Side-chain substitutions in a minibinder for the rhodanese domain of tRNA 2-selenouridine synthase

The target is the rhodanese domain of tRNA 2-selenouridine synthase from Pseudomonas savastanoi pv. phaseolicola: FLNDVPMMDARAPVEFSKGAFPGVINLPLMNDIERQKVGTCYKQHGQDAAIQLGHQLVCGQVKDERVNAWVEFAKANPDGYLYCFRGGLRSQTVQRWLKDAGVDYPRIIGGYKAMRTFLLDTLH

The starting design is a minibinder of 93 residues: MSMREIYKNLLLNMSKEFDAAMARYKKMDPFDVEGLKKEAGAILQKYLKKLAKVASGKDAERAANILEMLHEAFVMDAVDIHEKREAARKANQ

Predicted starting complex, target first:
Amino acid sequence: FLNDVPMMDARAPVEFSKGAFPGVINLPLMNDIERQKVGTCYKQHGQDAAIQLGHQLVCGQVKDERVNAWVEFAKANPDGYLYCFRGGLRSQTVQRWLKDAGVDYPRIIGGYKAMRTFLLDTLH
Amino acid sequence: MSMREIYKNLLLNMSKEFDAAMARYKKMDPFDVEGLKKEAGAILQKYLKKLAKVASGKDAERAANILEMLHEAFVMDAVDIHEKREAARKANQ
């Protein structure tokens, strides 16, 4: 029928703590402080500035450590997915950095309607 | 009817009730997110009971998890709507 659906949740820890899919692990792109800074930057200076700040905050050793955690999850769960609610840019960044590290990993983008479509497809 | 078709129909029917509830709550001002969450929880429990009547074992557990995943995605949408409306209200103060 359906295998378990392993999933890494790329949202910030505070977002994850407000509600998460059963059995999902939080491997965030940005911690709560970084997410707040990027969110404020987006509101004040727009999307391009927010993207630039995100790359400044998550770079070097911090980026390497987070990418390594994602790679280990993906290797342990080749049938899994990455998830970041409506934040397509965060999950897109995670997916891109996984690809840069040699791992093609699918993502689920969007909220309720996207999850409905995904789940209906897994029941075919 | 196959078990996959039964599970698909349960998911589709639960989704129809979620859609109907969201349509009603979106018309409210203020948006009663706690009421919607309570109604969505009751809908989930109804469908978990329906599932338990037709299936058992590991496949039933996986089907229940699918219903629970859709419910959680619905609750995330409800919370997102609430937070956006609260942010808009504060911006207009």
């Amino acid at each position: 029928f359906l295998n378990d659906v392993p999933m890494m949740d790329a949202r910030a820890p505070v977002e994850f703590s407000k509600g998460a899919f059963p059995g999902v692990i939080n491997l965030p792109l940005m911690n709560d402080i970084e997410r707040q800074k990027v969110g404020t930057c987006y509101k004040q200076h727009g999307q391009d500035a927010a993207i630039q700040l995100g790359h400044q905050l998550v770079c070097g050793q911090v980026k390497d450590e987070r990418v390594n955690a994602w790679v280990e999850f993906a290797k342990a769960n080749p049938d899994g997915y990455l998830y970041c609610f409506r934040g397509g840019l965060r999950s897109q960044t995670v997916q891109r950095w996984l690809k840069d590290a040699g791992v093609d990993y699918p993502r689920i983008i969007g909220g309720y309607k996207a999850m409905r479509t995904f789940l209906l497809d897994t029941l075919h | 009817m196959s078990m996959r078709e039964i599970y698909k129909n349960l998911l589709l029917n639960m989704s129809k009730e979620f859609d109907a509830a969201m349509a009603r709550y979106k018309k409210m001002d203020p948006f009663d997110v706690e009421g919607l969450k309570k109604e969505a929880g009751a809908i989930l429990q109804k469908y978990l009971k329906k599932l338990a009547k037709v299936a058992s074992g590991k496949d039933a557990e996986r089907a229940a998890n699918i219903l629970e995943m859709l419910h959680e995605a619905f609750v995330m949408d409800a919370v997102d709507i609430h937070e956006k409306r609260e942010a808009a209200r504060k911006a207009n103060q």

The site combines a helical stretch of the target, bearing Tyr112, Met115, Arg116, Leu119 and Leu120, with loops that supply Phe21, Phe85, Arg86 and the residues at both ends of the chain. The binder meets this surface with its first and third helices. All structures and binding outcomes here are computed, and none has been checked by experiment. Each candidate is built on the best design so far, called the template, and compared with it.

When Tyr7Ala is introduced into the starting design, predicted binding improves. Tyr7, in the first helix, only grazes target Leu123, whereas alanine rests against both Leu123 and target Phe1. Binder Arg4 gains a hydrogen bond to the backbone of target Thr122, although binder Leu11 leaves Leu123. Removing a bulky, little-used ring may let the surfaces settle together. This candidate becomes the template.

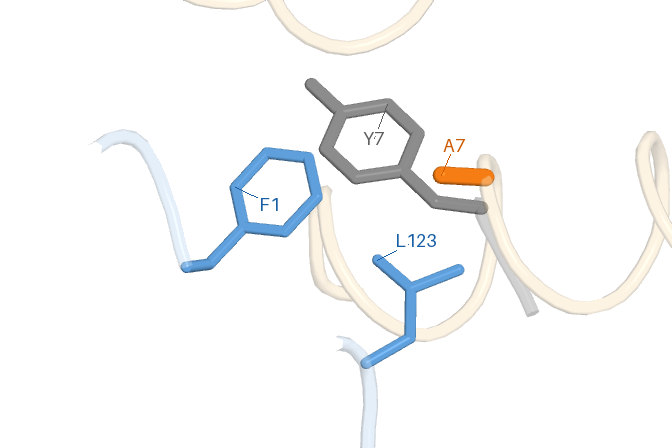
Tyr7Ala is shown with the old side chain in gray, the new one in orange, and target Phe1 and Leu123 in blue. These views use one predicted model apiece and draw its polar contacts as dashes; the text follows the consensus of the predictions, so the two can differ.

When Leu11Trp and Ala73His are introduced, the modelled complex is far weaker. In the template, Leu11 lies against target Leu119 and Leu120, and Ala73 against target Phe21 and Met115. The candidate cannot be placed reliably on the target, so its contacts are unknown. Either larger side chain could crowd a hydrophobic contact. The template is retained.

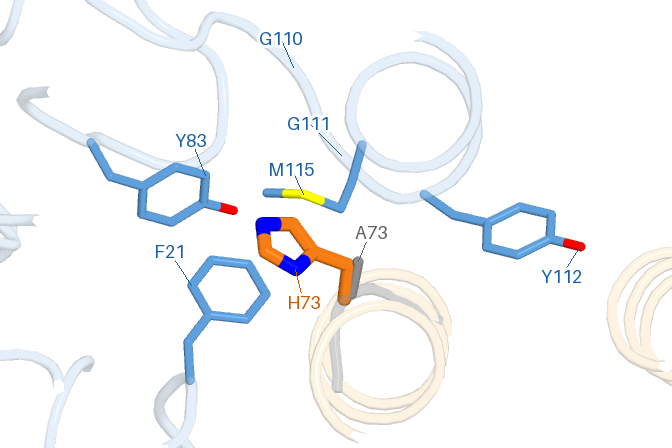
Ala73His is overlaid on the template's pose, near target Phe21, Tyr83, Tyr112 and Met115.

The Met76His candidate's predicted affinity is lower than the template's. Methionine reaches from the third helix to target Arg11, Phe21, Tyr83 and Phe85, but histidine keeps only Phe85, and nearby binder residues also lose packing. A flexible, nonpolar chain seems to fit this aromatic cluster better than a polar ring, and Met76 stays.

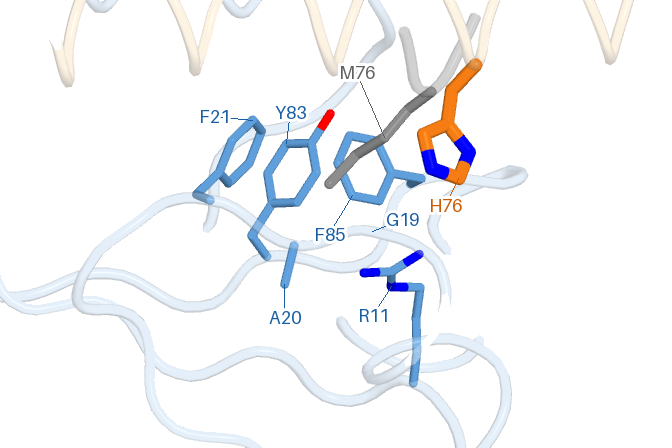
Met76His is shown among target Arg11, Phe21, Tyr83 and Phe85.

Judged against the template, the candidate with Glu68Ala and Asp80Glu has a firmer predicted hold. Position 68 only brushes target Pro22, before and after. Glu80, like the aspartate, touches target Phe85 and forms a salt bridge with target Arg86, while binder Lys84 no longer sits near that like charge. The longer acid may ease the local electrostatics, but the two substitutions cannot be credited separately. Both enter the template.

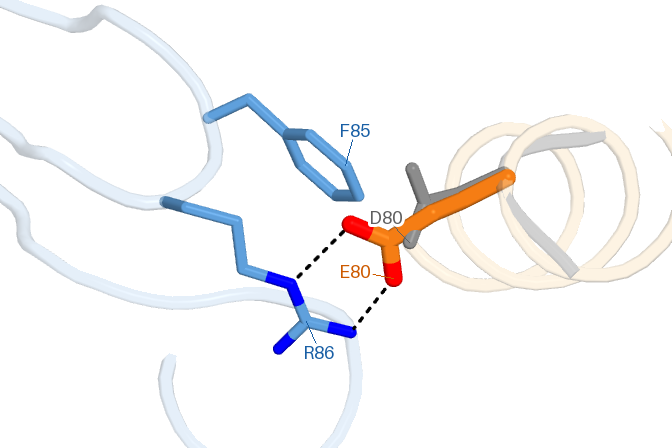
Asp80Glu is shown beside target Phe85 and Arg86.

Relative to the template, Ser15Ala is expected to bind about the same. Removing the hydroxyl costs hydrogen bonds to target Tyr112 and Arg116, while the backbone hydrogen bond to Tyr112 survives. The lost bonds may do little more than repay the cost of taking the hydroxyl out of water. The template keeps serine.

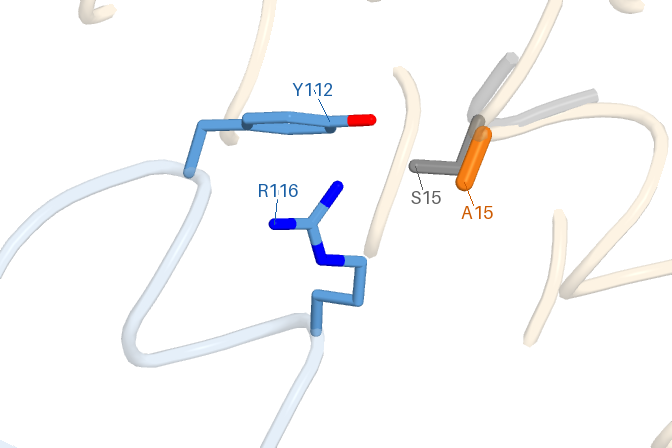
Ser15Ala is shown with target Tyr112 and Arg116.

When Asp77Thr is introduced into the template, predicted binding is essentially unchanged. Threonine gives up the salt bridge to target Arg86 but still lies against target Tyr112 and hydrogen-bonds to its backbone. The charge may be dispensable because binder Glu80 also pairs with Arg86. The substitution is not carried forward.

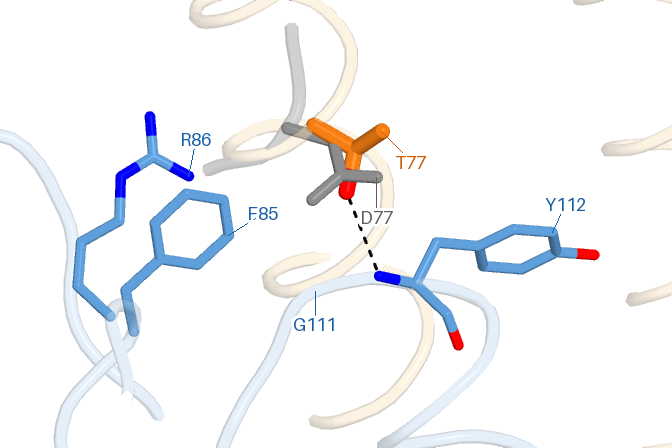
Asp77Thr is shown near target Phe85, Arg86, Gly111 and Tyr112.

When Ile66Arg is introduced, the modelled complex is tighter. Isoleucine offers only nonpolar contact with target Leu119 and Leu123. Arginine preserves this and adds a salt bridge to target Asp4, with hydrogen bonds to the target's Leu119 backbone and to both the backbone and side chain of Thr122. Binder Lys58 and Glu61 also come to rest on target Leu2. Arginine apparently suits the edge of a hydrophobic patch, where its stem covers leucines and its charged tip finds polar partners. This candidate becomes the template.

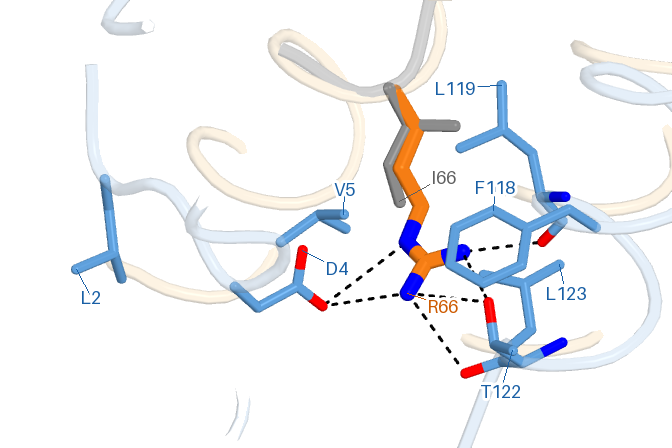
Ile66Arg is shown with target Asp4, Leu119, Thr122 and Leu123.

With Arg4His and Glu72Leu, computed affinity is far lower than the template's. His4 keeps target Leu123 but loses His124. Leu72 keeps target Ala20 and Phe21 but loses Gly19, and the binder's packing against target Leu2 disappears. Leucine may be a poor match for the polar backbone of the Gly19 loop, though either substitution could contribute. Neither is kept.

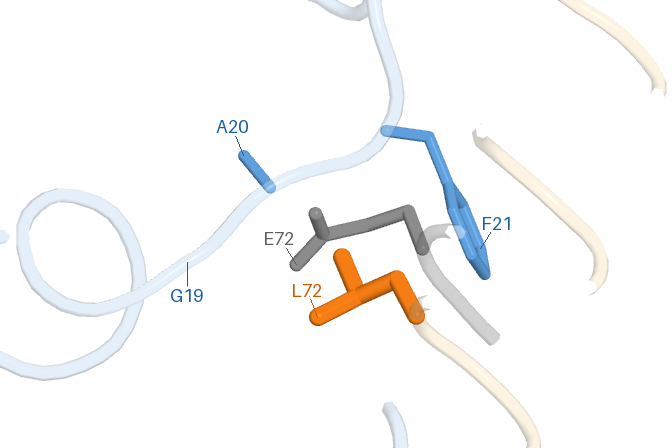
Glu72Leu is shown against target Gly19, Ala20 and Phe21.

Judged against the template, the candidate with Arg66His and Glu72Asn has a much looser predicted hold. His66 touches only target Leu119, without the arginine's salt bridge or hydrogen bonds. Asn72 retains target Phe21 and hydrogen-bonds to the Ala20 backbone, but no longer lies along Gly19 and Ala20. Lost reach at both positions is a plausible cause, and the template stands.

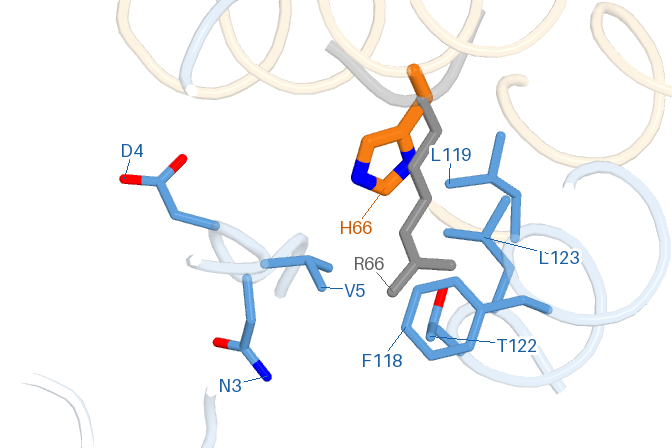
Arg66His is shown near target Asp4, Leu119, Thr122 and Leu123.

Relative to the template, Glu72Asp is predicted to bind far worse. Aspartate has the same charge but is one methylene shorter, and it reaches target Phe21 while missing Gly19 and Ala20. Binder Asn65 and Met69 also lose target Phe1 and Pro22, respectively. Because this substitution is made alone, it suggests that charge is not enough at position 72 and that length matters. Glutamate stays.

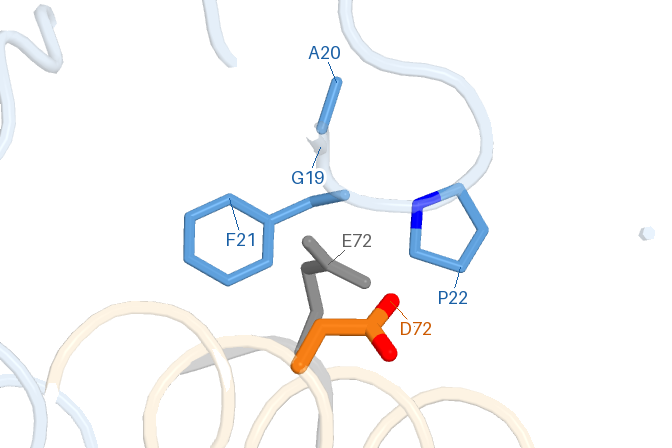
Glu72Asp is shown beside target Gly19, Ala20, Phe21 and Pro22.

When Ala68Trp and Leu70Tyr are introduced into the template, predicted binding weakens. Trp68 picks up target Phe1, while Tyr70 keeps target Tyr112 and Arg116 but loses Leu119. Binder Ser15 and Phe18 both lose their contacts with Tyr112. The added bulk may disturb how the two helices enclose that tyrosine, and the pair is set aside.

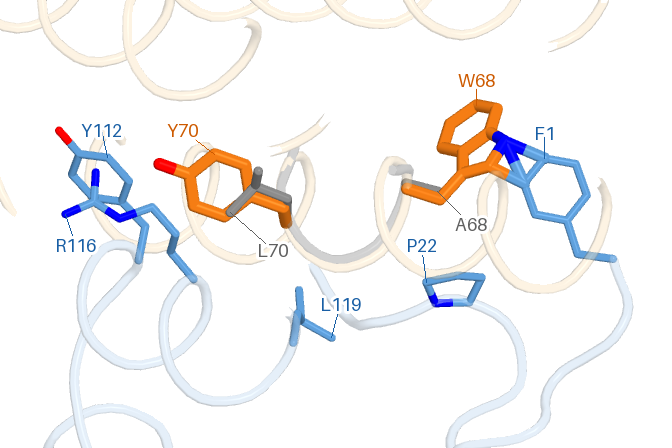
Leu70Tyr and Ala68Trp are shown with target Phe1, Pro22, Tyr112, Arg116 and Leu119.

The Met76Phe candidate's computed affinity falls below the template's. Phenylalanine still meets target Phe21, Tyr83 and Phe85 and exchanges Ala20 for Gly19, while binder Asn65 loses target Phe1. These small changes do not clearly explain the result. Taken with histidine, it suggests that rigid rings fit here less well than methionine, which remains.

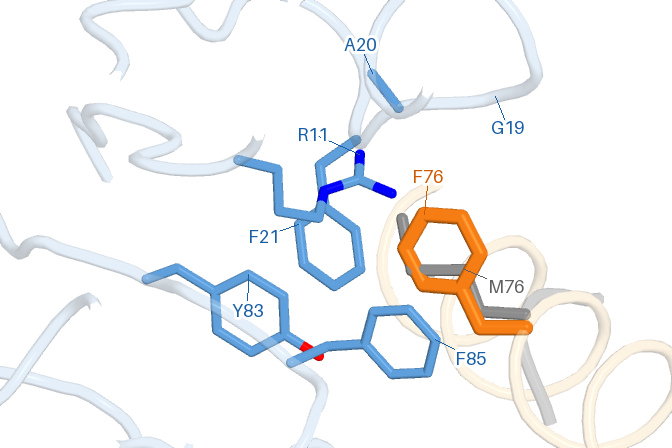
Met76Phe is shown among target Gly19, Ala20, Phe21, Tyr83 and Phe85.

Judged against the template, the Ala64Met candidate's modelled hold is neither firmer nor looser. Both side chains touch target Phe1, and nothing changes elsewhere. The extra length finds no new partner, and the template keeps alanine.

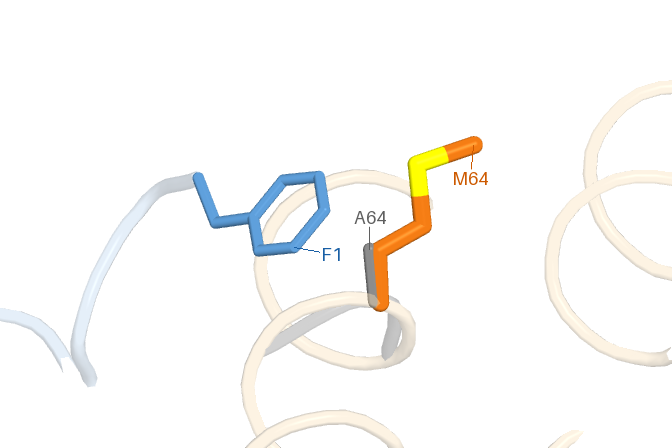
Ala64Met is shown next to target Phe1.

Relative to the template, the combination of Met69Trp and Ala73Trp is expected to bind worse. Trp69 trades target Val5 and Pro22 for Val24, Tyr83 and Met115, and Trp73 trades target Phe21 for Tyr83, Phe85 and Gly111. Earlier in the same helix, Lys58 and Glu61 lose target Leu2, and Arg62 loses target Asp4. The large rings touch more residues locally but may lever the helix away elsewhere. Neither is adopted.

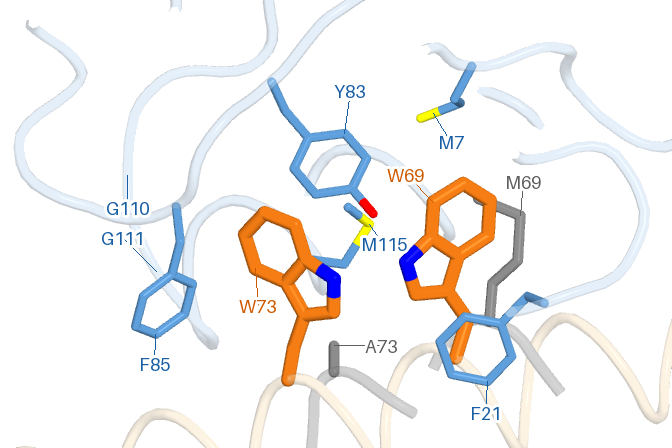
Met69Trp and Ala73Trp are shown with target Phe21, Tyr83, Phe85, Gly111 and Met115.

Introducing Leu70Met into the template leaves predicted binding essentially unchanged. Methionine maintains contact with target Tyr112 and Arg116, though not Leu119. A nonpolar chain of similar size seems sufficient, which also suggests that losing Leu119 does not by itself explain the earlier Tyr70 candidate. Leucine is retained.

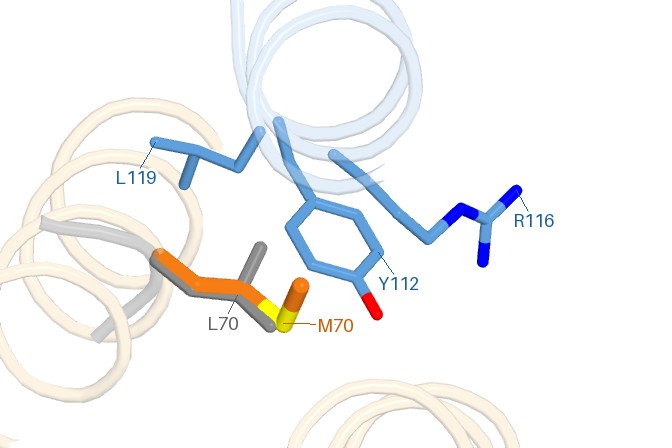
Leu70Met is shown near target Tyr112, Arg116 and Leu119.

When Arg66Gly and Met69Gln are introduced, the computed complex is far weaker. Glycine loses all the arginine's polar contacts and scarcely reaches target Leu119. Gln69 keeps target Pro22 and Leu119 but loses Val5 and Phe21, and the binder shifts on the target. Lost packing, lost polar bonds and glycine's low helix propensity could all contribute. The template is unchanged.

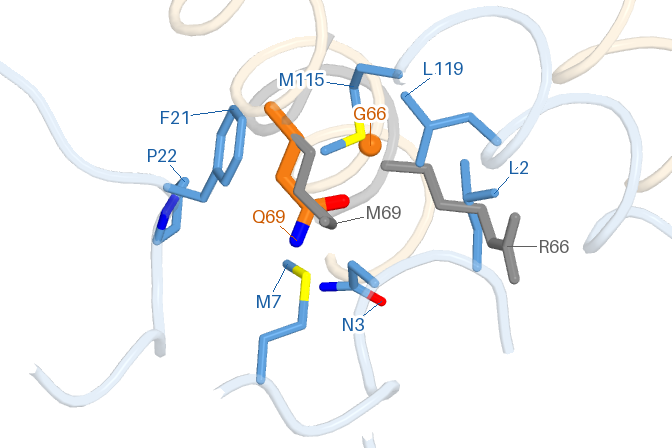
Met69Gln and Arg66Gly are shown with target Leu2, Phe21, Pro22, Met115 and Leu119.

With Arg4Val and Ala7Leu, predicted affinity is about the same as the template's. Val4 keeps target His124 but loses Leu123, which Leu7 only skims. New contacts from binder Lys8 to target Leu120, and from binder Arg62 to the His124 backbone, may compensate. The pair is not carried forward.

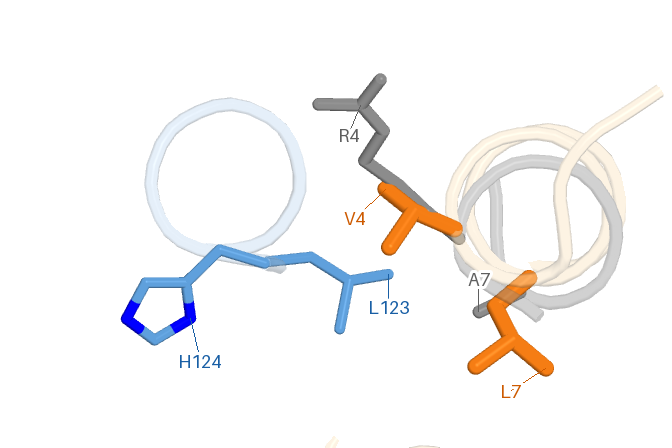
Arg4Val and Ala7Leu are shown beside target Leu123 and His124.

The best design of the series carries Tyr7Ala, Ile66Arg, Glu68Ala and Asp80Glu. It is predicted to bind far better than the starting design, and its interface is modelled with confidence. Its sequence is: MSMREIAKNLLLNMSKEFDAAMARYKKMDPFDVEGLKKEAGAILQKYLKKLAKVASGKDAERAANRLAMLHEAFVMDAVEIHEKREAARKANQ

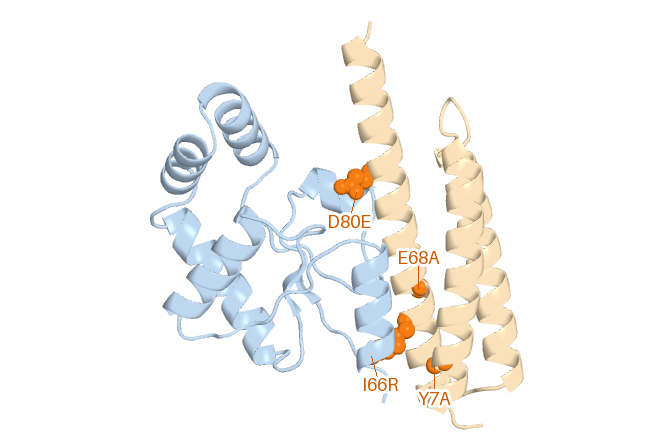
The final complex is shown with the target in pale blue, the binder in pale orange, and the side chains that differ from the start as orange spheres.

For this target, the predictions favor a third helix with a nonpolar center of modest bulk. Binder Met69 and Ala73 lie against target Phe21, flexible Met76 fits among target Phe21, Tyr83 and Phe85, and leucine or methionine at position 70 covers target Tyr112 and Arg116. The first helix completes the interface, with Leu11 and Leu12 on target Leu120 and Phe18 and Asp19 at target Tyr112. At binder position 7, alanine is favored over tyrosine.

Around this center, the predictions favor long, charged side chains: Arg66 to reach target Asp4 and Thr122, Glu72 to span target Gly19 to Phe21, and an acid facing target Arg86, with Glu80 favored in company with Ala68. The binder's Ser15 hydroxyl and Asp77 charge each appear dispensable, and positions 4 and 64 allow some variety. The predictions argue against shortening Glu72 or placing a ring at position 76. On the less direct evidence of paired substitutions, they also argue against removing Arg66 or crowding positions 69, 70 and 73 with aromatic side chains.